Ranking nanobody variants against a DUF4440 protein

The target is a DUF4440 domain-containing protein from Rhodobacterales: MLYEKLKKAWDQADVDAYKALHHEDFTFTFHSTGRVMTRDDMTDQSMKGMMMTVKNTHQRCIYENDDILVEHAFSEFPSGDKEAVMMVSLKKDGLIWRTETGATPV

The starting nanobody, numbered sequentially rather than by an antibody scheme: EVQLVESGGGLVQPGGSLTLSCAASGFLFIVLDFAWYRQAPGKKRELVAGVTTSGSTNYMDSVKGRFTISRDNAKNSVYLQMNSLRAEDTAVYYCAAQPILFSSKENWGQGTLVTVSS

This is the structural model for those sequences.
């Protein structure tokens, strides 16, 4: 189960462990702008910054199997913005491969 | 709240150069990706250039070789160096920022006007 490993790495601010759970071809697509983040964009400084400043509450795994992980959380970002975030990740070779989100301001 | 303040716009002759600056505050700079957009009167806002947290850049075709985006993490600033300016580059230029993960929200500055005119 990647969910528990991802959550553990994030909560421990362990960038290497978190990044290792992602496929080398990983992308995250931001629907608001069409921008695509890649695995190389997960620098140590940027990821630690996010891990230490984003506050996630009521985190849950909605569904996970060999092909897909679906998560939900309420996230407070360093800007002070709060969102209810649904995150869907496709897997490849047992790793997170393609992630996209739906988010609602709260 | 992320605050983005653009500067460096003005009137310039064709063939001239300008440097736009975007000062970012209210957010940890190193977690943000940045982009410059522009909007000419009566036209849709278009992406001009972007720079990621890893330093990777992208450009719209019409500005490649003329414009350079850069970021200075020590100064919390993003720059757009514009060379060989043309009349069609006339627009309000906007700095935009987005966190590298999870957030759907893009943050915008108020814009700086660039006019290319003889």
């Amino acid at each position: 189960m990647l969910y528990e490993k991802l959550k553990k790495a994030w909560d421990q601010a362990d960038v290497d462990a978190y990044k290792a759970l992602h496929h080398e071809d990983f992308t995250f697509t931001f629907h608001s702008t069409g921008r695509v983040m890649t695995r190389d964009d997960m620098t140590d400084q940027s990821m630690k910054g996010m891990m230490m400043t984003v506050k996630n509450t009521h985190q849950r795994c909605i569904y996970e199997n060999d092909d897909i992980l679906v998560e939900h959380a309420f996230s407070e970002f360093p800007s002070g913005d709060k969102e209810a975030v649904m995150m869907v990740s496709l897997k490849k070779d047992g790793l997170i491969w393609r992630t996209e989100t739906g988010a609602t301001p709260v | 709240e992320v605050q983005l303040v653009e500067s460096g716009g003005g009137l310039v002759q064709p063939g001239g150069s300008l440097t736009l600056s975007c000062a970012a505050s209210g957010f940890l700079f190193i977690v943000l990706d940045f982009a410059w957009y522009r909007q000419a009167p009566g036209k849709k806002r278009e992406l001009v250039a972007g720079v990621t947290t890893s330093g990777s850049t992208n450009y719209m075709d019409s500005v490649k070789g003329r414009f350079t985006i850069s970021r200075d993490n020590a100064k919390n600033s993003v720059y757009l160096q514009m060379n060989s300016l043309r009349a069609e580059d006339t627009a309000v230029y906007y700095c935009a920022a987005q966190p590298i993960l999870f957030s759907s929200k893009e943050n915008w500055g108020q814009g700086t006007l660039v006019t290319v005119s003889s």

Every structure and binding outcome here is a computer prediction, not a measurement.

1. The starting binder, our first reference, has no reliable pose, so the contacts of its F102 in CDR3 are unknown. Is F102Y predicted to harm binding? Result: no, it is neutral, and F102 stays. The tyrosine rests against target W10, F77 and M87, a hydrophobic patch where its hydroxyl apparently adds little.

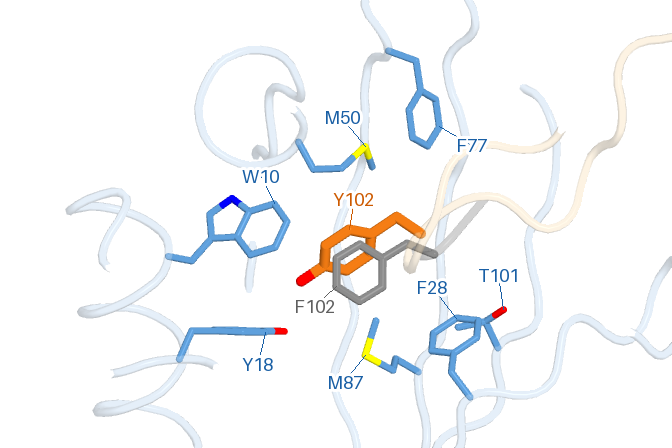
F102Y near target W10, F77 and M87, with the old side chain gray, the new one orange and target residues blue. In every panel, a dashed line is a polar contact in that particular model; the description keeps to bonds found in a majority of the models.

2. N58E replaces a CDR2 asparagine whose contacts are likewise unknown. Could it loosen the modelled grip? Result: no, the predicted grip tightens, and this candidate becomes the reference. E58 forms a salt bridge with target R35, a charge pairing that probably helps settle the binder in place.

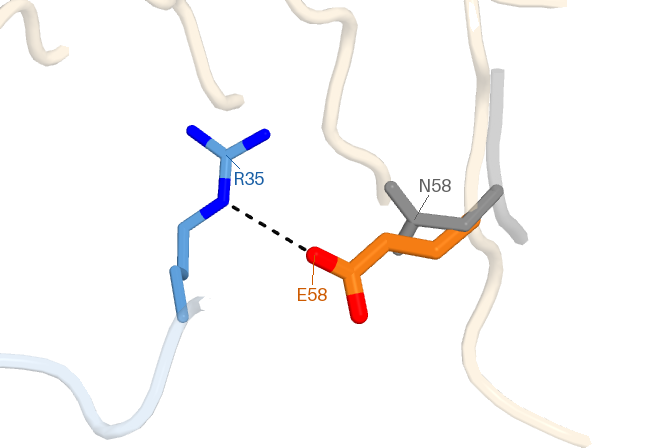
N58E beside target R35.

3. S54R replaces a CDR2 serine that hydrogen-bonds to target D41. Is predicted binding better? Result: no, far worse, and S54 stays. The candidate has no dependable pose. Arginine seems a natural partner for aspartate, but its bulk may not fit here.

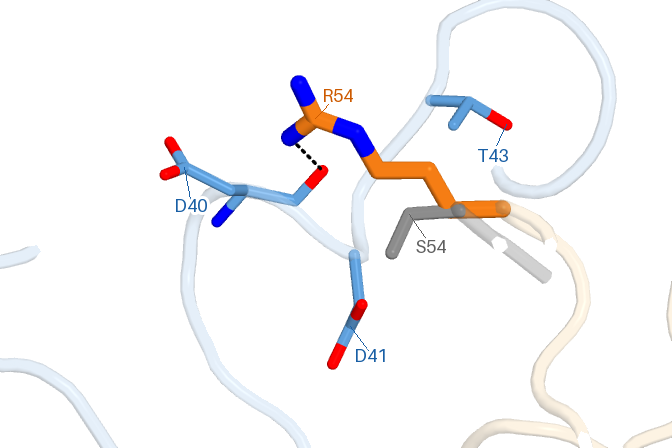
S54R near target D40, D41 and T43.

4. F27N/V31Y/F34H alters CDR1, where F27 touches target P78 and S79, V31 meets target S46, G49 and M50, and F34's backbone bonds to target R35. True or false: candidate and reference are predicted to bind about equally? Result: false; the candidate fares far worse and is dropped. No convincing pose emerges. Lost aromatic packing or crowding at 31 could be responsible, but the effects cannot be separated.

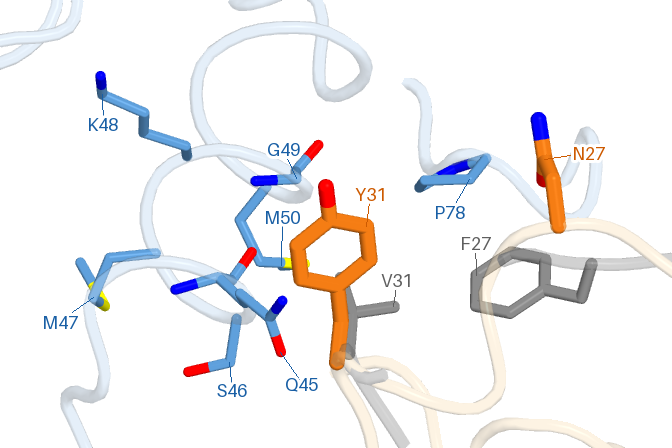
V31Y and F27N laid onto the reference pose, near target S46, G49, M50 and P78.

5. S104Q lengthens a CDR3 residue that hydrogen-bonds to target S32 and E83. Does the binder lose or gain affinity? Result: it makes a large predicted gain and becomes the reference. Q104 lies against target H31 and A103, bonding to target T101 and the backbone of T29 and H31. Glutamine probably reaches polar partners that serine cannot. Binder D33 also gains a salt bridge to target R35.

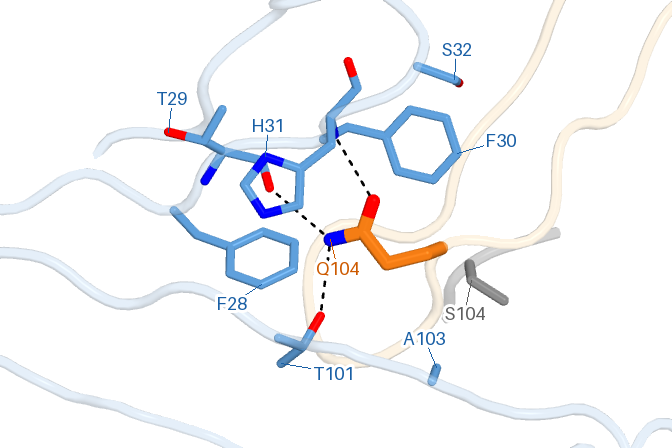
S104Q among target T29, H31, T101 and A103.

6. V31I/P99A/Q104S changes that glutamine, the valine beside target S46, G49 and M50, and a proline with no consistent contact. Is it deleterious to modelled binding? Result: yes, and the reference stands. I31 adds target P78 and A99 grazes target F30, but S104 lacks most of glutamine's bonds. That loss is a plausible cause given candidate 5, though the other replacements may contribute.

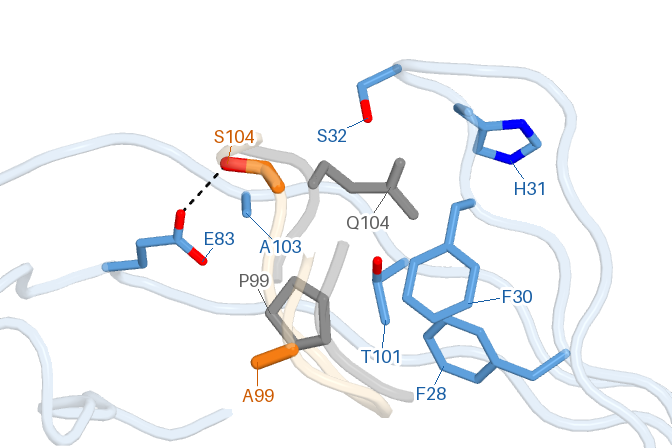
Q104S and P99A near target F30, H31, E83 and T101.

7. Q98P replaces a CDR3 glutamine lying against target F30. Could it cost the binder some grip? Result: yes, the predicted grip loosens greatly, so Q98 stays. No trustworthy pose remains. Proline restricts the backbone and removes its amide hydrogen, which may distort the loop, especially next to binder P99.

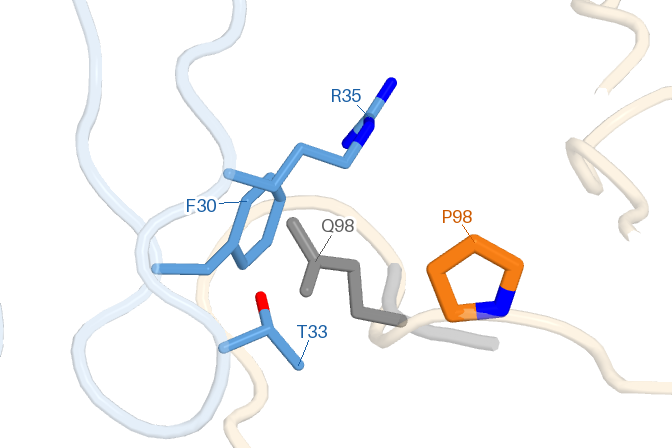
Q98P near target F30, T33 and R35.

8. I100V shortens a CDR3 side chain nestled against target M37, S46 and M50. Does the binder bind better in the model? Result: no, far worse, and the candidate is dropped. Valine keeps both methionines but loses target S46, while the bridge from binder D33 to target R35 disappears. It probably underfills this site.

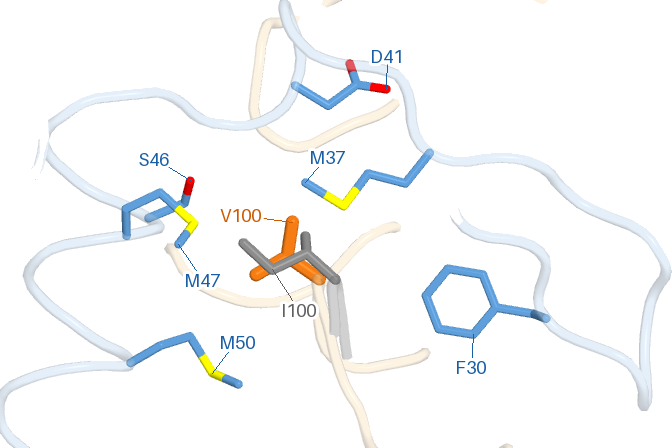
I100V among target M37, S46 and M50.

9. I100M replaces the same isoleucine with an unbranched side chain. True or false: predicted binding stays about equal? Result: false; it improves, giving a new reference. M100 touches target S46, M47 and M50. Taken with the valine result, this suggests that the methionine-rich patch rewards hydrophobic reach and flexibility.

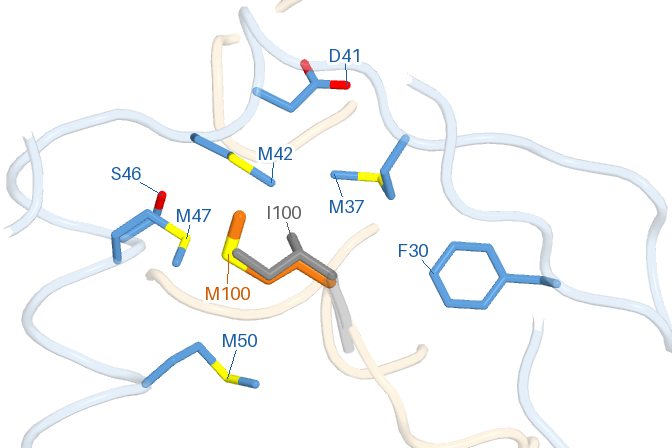
I100M among target M37, S46, M47 and M50.

10. D33M replaces a CDR1 aspartate that touches target F30 and M37 and pairs with target R35. Does computed affinity rise or fall? Result: neither, so the reference is unchanged. M33 keeps the packing without the salt bridge. Its greater hydrophobic surface may make up for the lost charge.

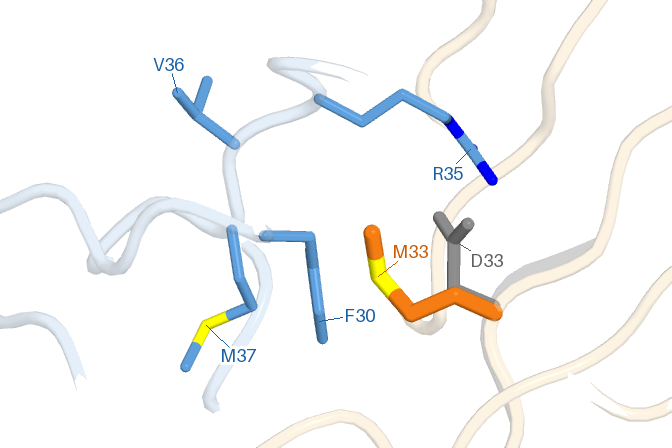
D33M near target F30, R35 and M37.

11. S103G removes a CDR3 side chain that touches target F77 and hydrogen-bonds to target E83. Is it predicted to be deleterious? Result: yes, severely, and S103 stays. Glycine only brushes target F30, F77 and E83. The missing hydroxyl and a floppier loop probably both matter.

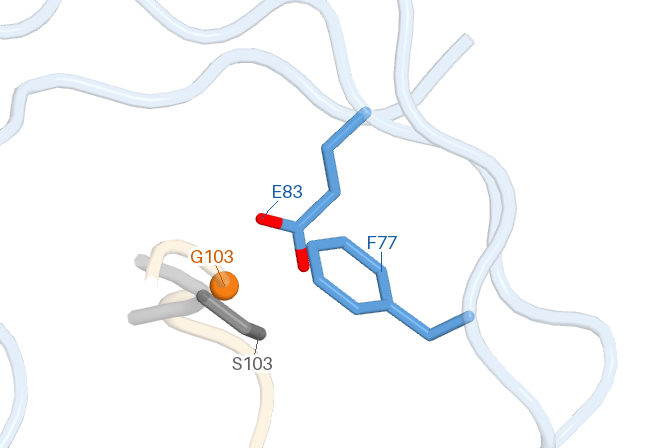
S103G beside target F77 and E83.

12. D33M/S103G/E106I combines the previous two replacements with one at CDR3's E106, which hydrogen-bonds to target S32. Could the grip suffer? Result: no, the modelled grip stays about as before, and the reference is retained. M33 meets target F30, R35 and M37, I106 touches target T33, and G103 still makes little contact. The two hydrophobic replacements together seem to offset glycine's cost.

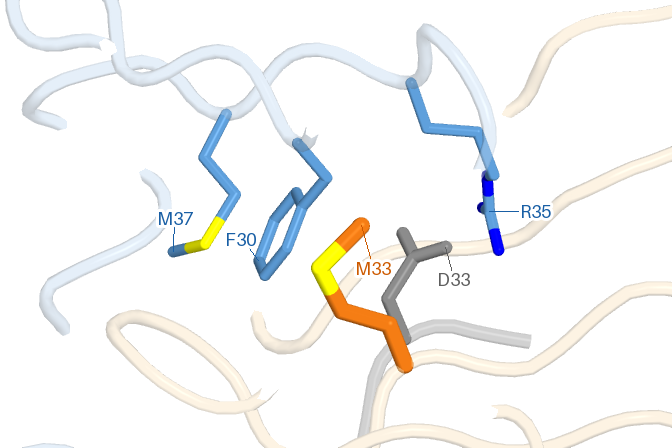
D33M beside target F30, R35 and M37.

13. L32Y/D33M/E106I changes the partners of target R35 and S32 again, along with CDR1's L32, which has no lasting contact. Is binding expected to be better? Result: yes, and all three enter the reference. Y32 lies against target P78 and hydrogen-bonds to target S79. M33 meets target F30 and R35, and I106 covers target S32 and T33. Tyrosine's new contacts and the retained S103 may both explain the difference from candidate 12, so no single replacement earns the credit.

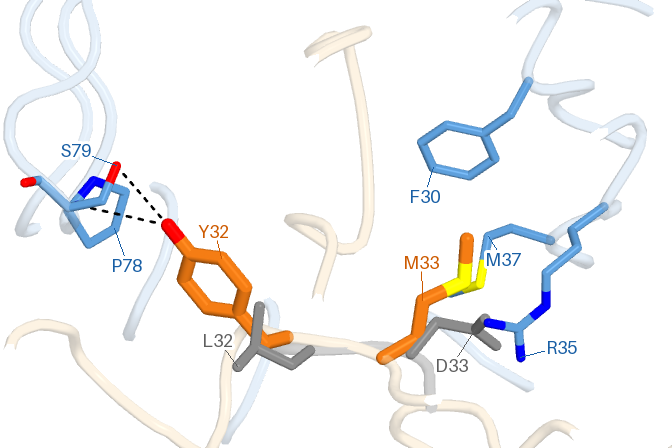
D33M and L32Y near target F30, R35, P78 and S79.

14. L28T replaces a CDR1 leucine resting on target G49. True or false: the two versions bind about equally in the model? Result: true, and L28 stays. Threonine touches target P78 instead, apparently trading one modest contact for another.

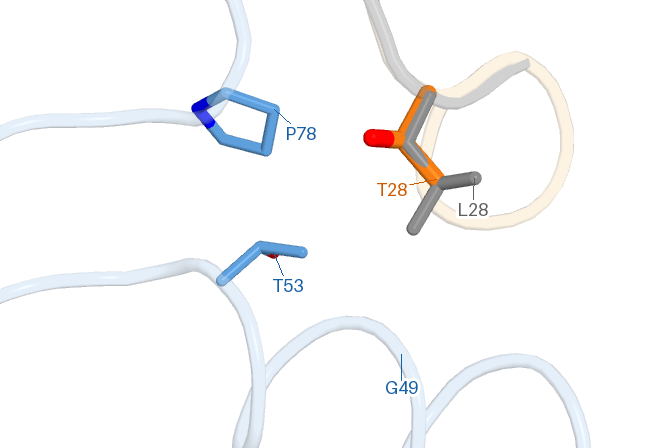
L28T near target G49, T53 and P78.

15. I30Q/S54D/P99L changes residues that touch target Q45, D41 and F77, respectively. Is predicted affinity lost or gained? Result: neither, and the reference holds. Q30 keeps target Q45, and L99 adds target M50 and P78. However, D54 puts a negative charge beside target D40 and D41, and binder Y32 loses its contacts. Gains and losses may cancel.

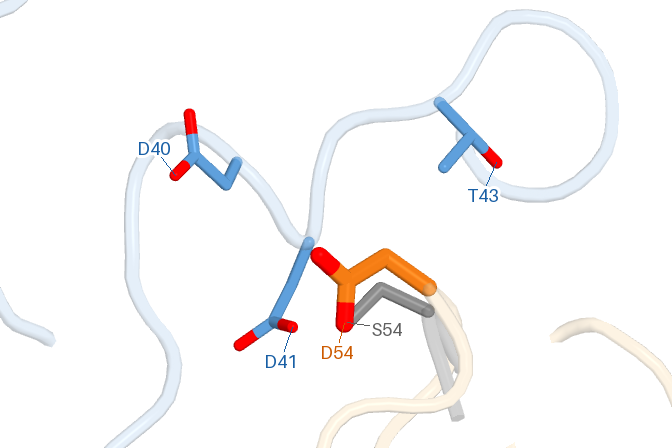
S54D near target D40, D41 and T43.

16. M33W enlarges the residue lying against target F30 and R35. Does it harm computed binding? Result: yes, so M33 stays. Tryptophan additionally reaches target V36, M37 and D41, but backbone hydrogen bonds from binder V51 to target R35 and binder K105 to target E83 vanish. The large ring may wedge the surfaces out of alignment.

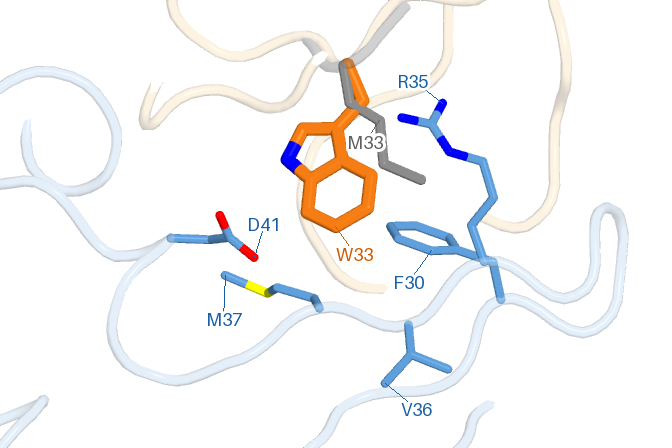
M33W among target F30, R35, V36, M37 and D41.

17. P99L/L101F/Q104S alters CDR3, where P99 touches target F77, L101 meets target F28 and M47, and Q104 bonds to target H31, S32 and T101. Could it weaken the grip? Result: no, the predicted grip is about unchanged, and the reference remains. L99 adds target M50 and P78, while F101 contacts target Y18, F26, F28, M37 and M42. This broader packing may compensate for S104, which keeps only a backbone bond to target S32.

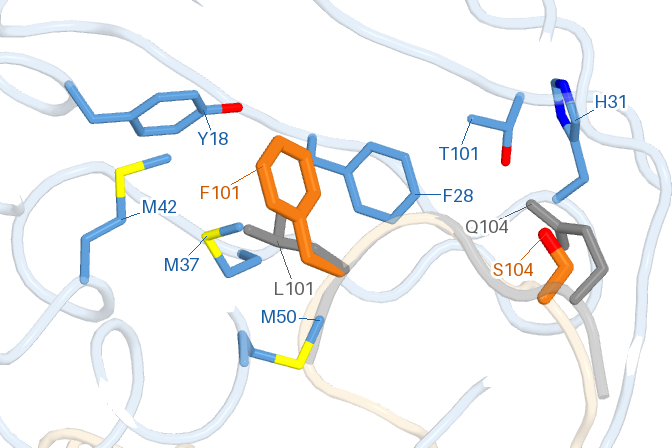
L101F and Q104S near target Y18, F28, H31, M42 and T101.

18. S103K replaces the serine beside target F77 and E83 with a long, positive side chain. Does modelled binding improve? Result: no, it is far worse, and S103 stays. Lysine gains a salt bridge to target D81 and a hydrogen bond to target S79, but loses the bond to target E83. Binder V2, F27 and Y32 also lose packing around target P78 and S79, suggesting that lysine displaces its neighbours.

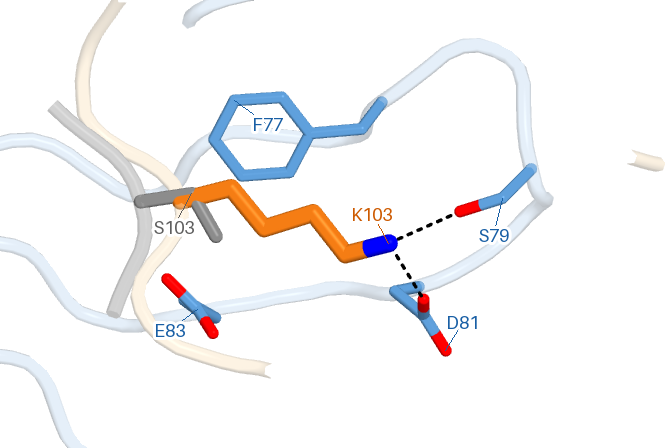
S103K among target F77, S79, D81 and E83.

19. F34Y adds a hydroxyl to a CDR1 residue whose backbone bonds to target R35. True or false: predicted binding is about equal? Result: true, and F34 stays. Y34 makes the same bond, which probably works equally well with either ring.

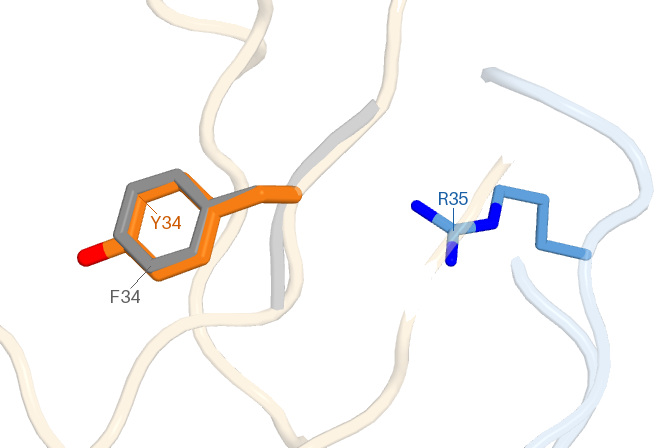
F34Y near target R35.

The best design overall is candidate 13, which carries L32Y/D33M/N58E/I100M/S104Q/E106I and is predicted to bind far better than the start: EVQLVESGGGLVQPGGSLTLSCAASGFLFIVYMFAWYRQAPGKKRELVAGVTTSGSTEYMDSVKGRFTISRDNAKNSVYLQMNSLRAEDTAVYYCAAQPMLFSQKINWGQGTLVTVSS

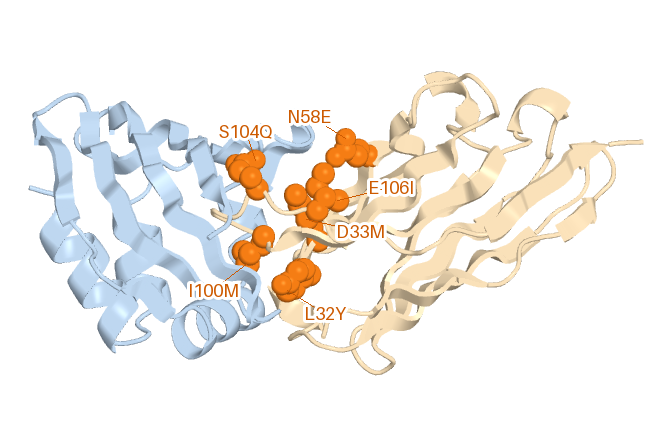
The final complex, with the target pale blue, the binder pale orange and side chains that differ from the start as orange spheres.

What does this target want from a binder? The predictions favor a CDR3 that combines hydrophobic packing with well-placed hydrogen bonds. That means a long, flexible M100 against target M47 and M50, a hydrophobic residue at 101 by target F28, and an aromatic at 102 against target W10, F77 and M87. Beside them, a small S103 bonds to target E83, and Q104 reaches target H31, S32 and T101.

Elsewhere they favor an acidic E58 for target R35 and a compact S54 beside target D41. Binder Y32, M33 and I106 are favored as a group, while the replacements tried at 28 and, singly, at 34 make little difference.

They argue against proline at 98, valine at 100 and the combined F27N/V31Y/F34H. Glycine at 103 and serine at 104 break even only alongside other replacements. They also warn against oversized residues, namely tryptophan at 33, arginine at 54 and lysine at 103, even where extra contacts or an opposite charge look inviting.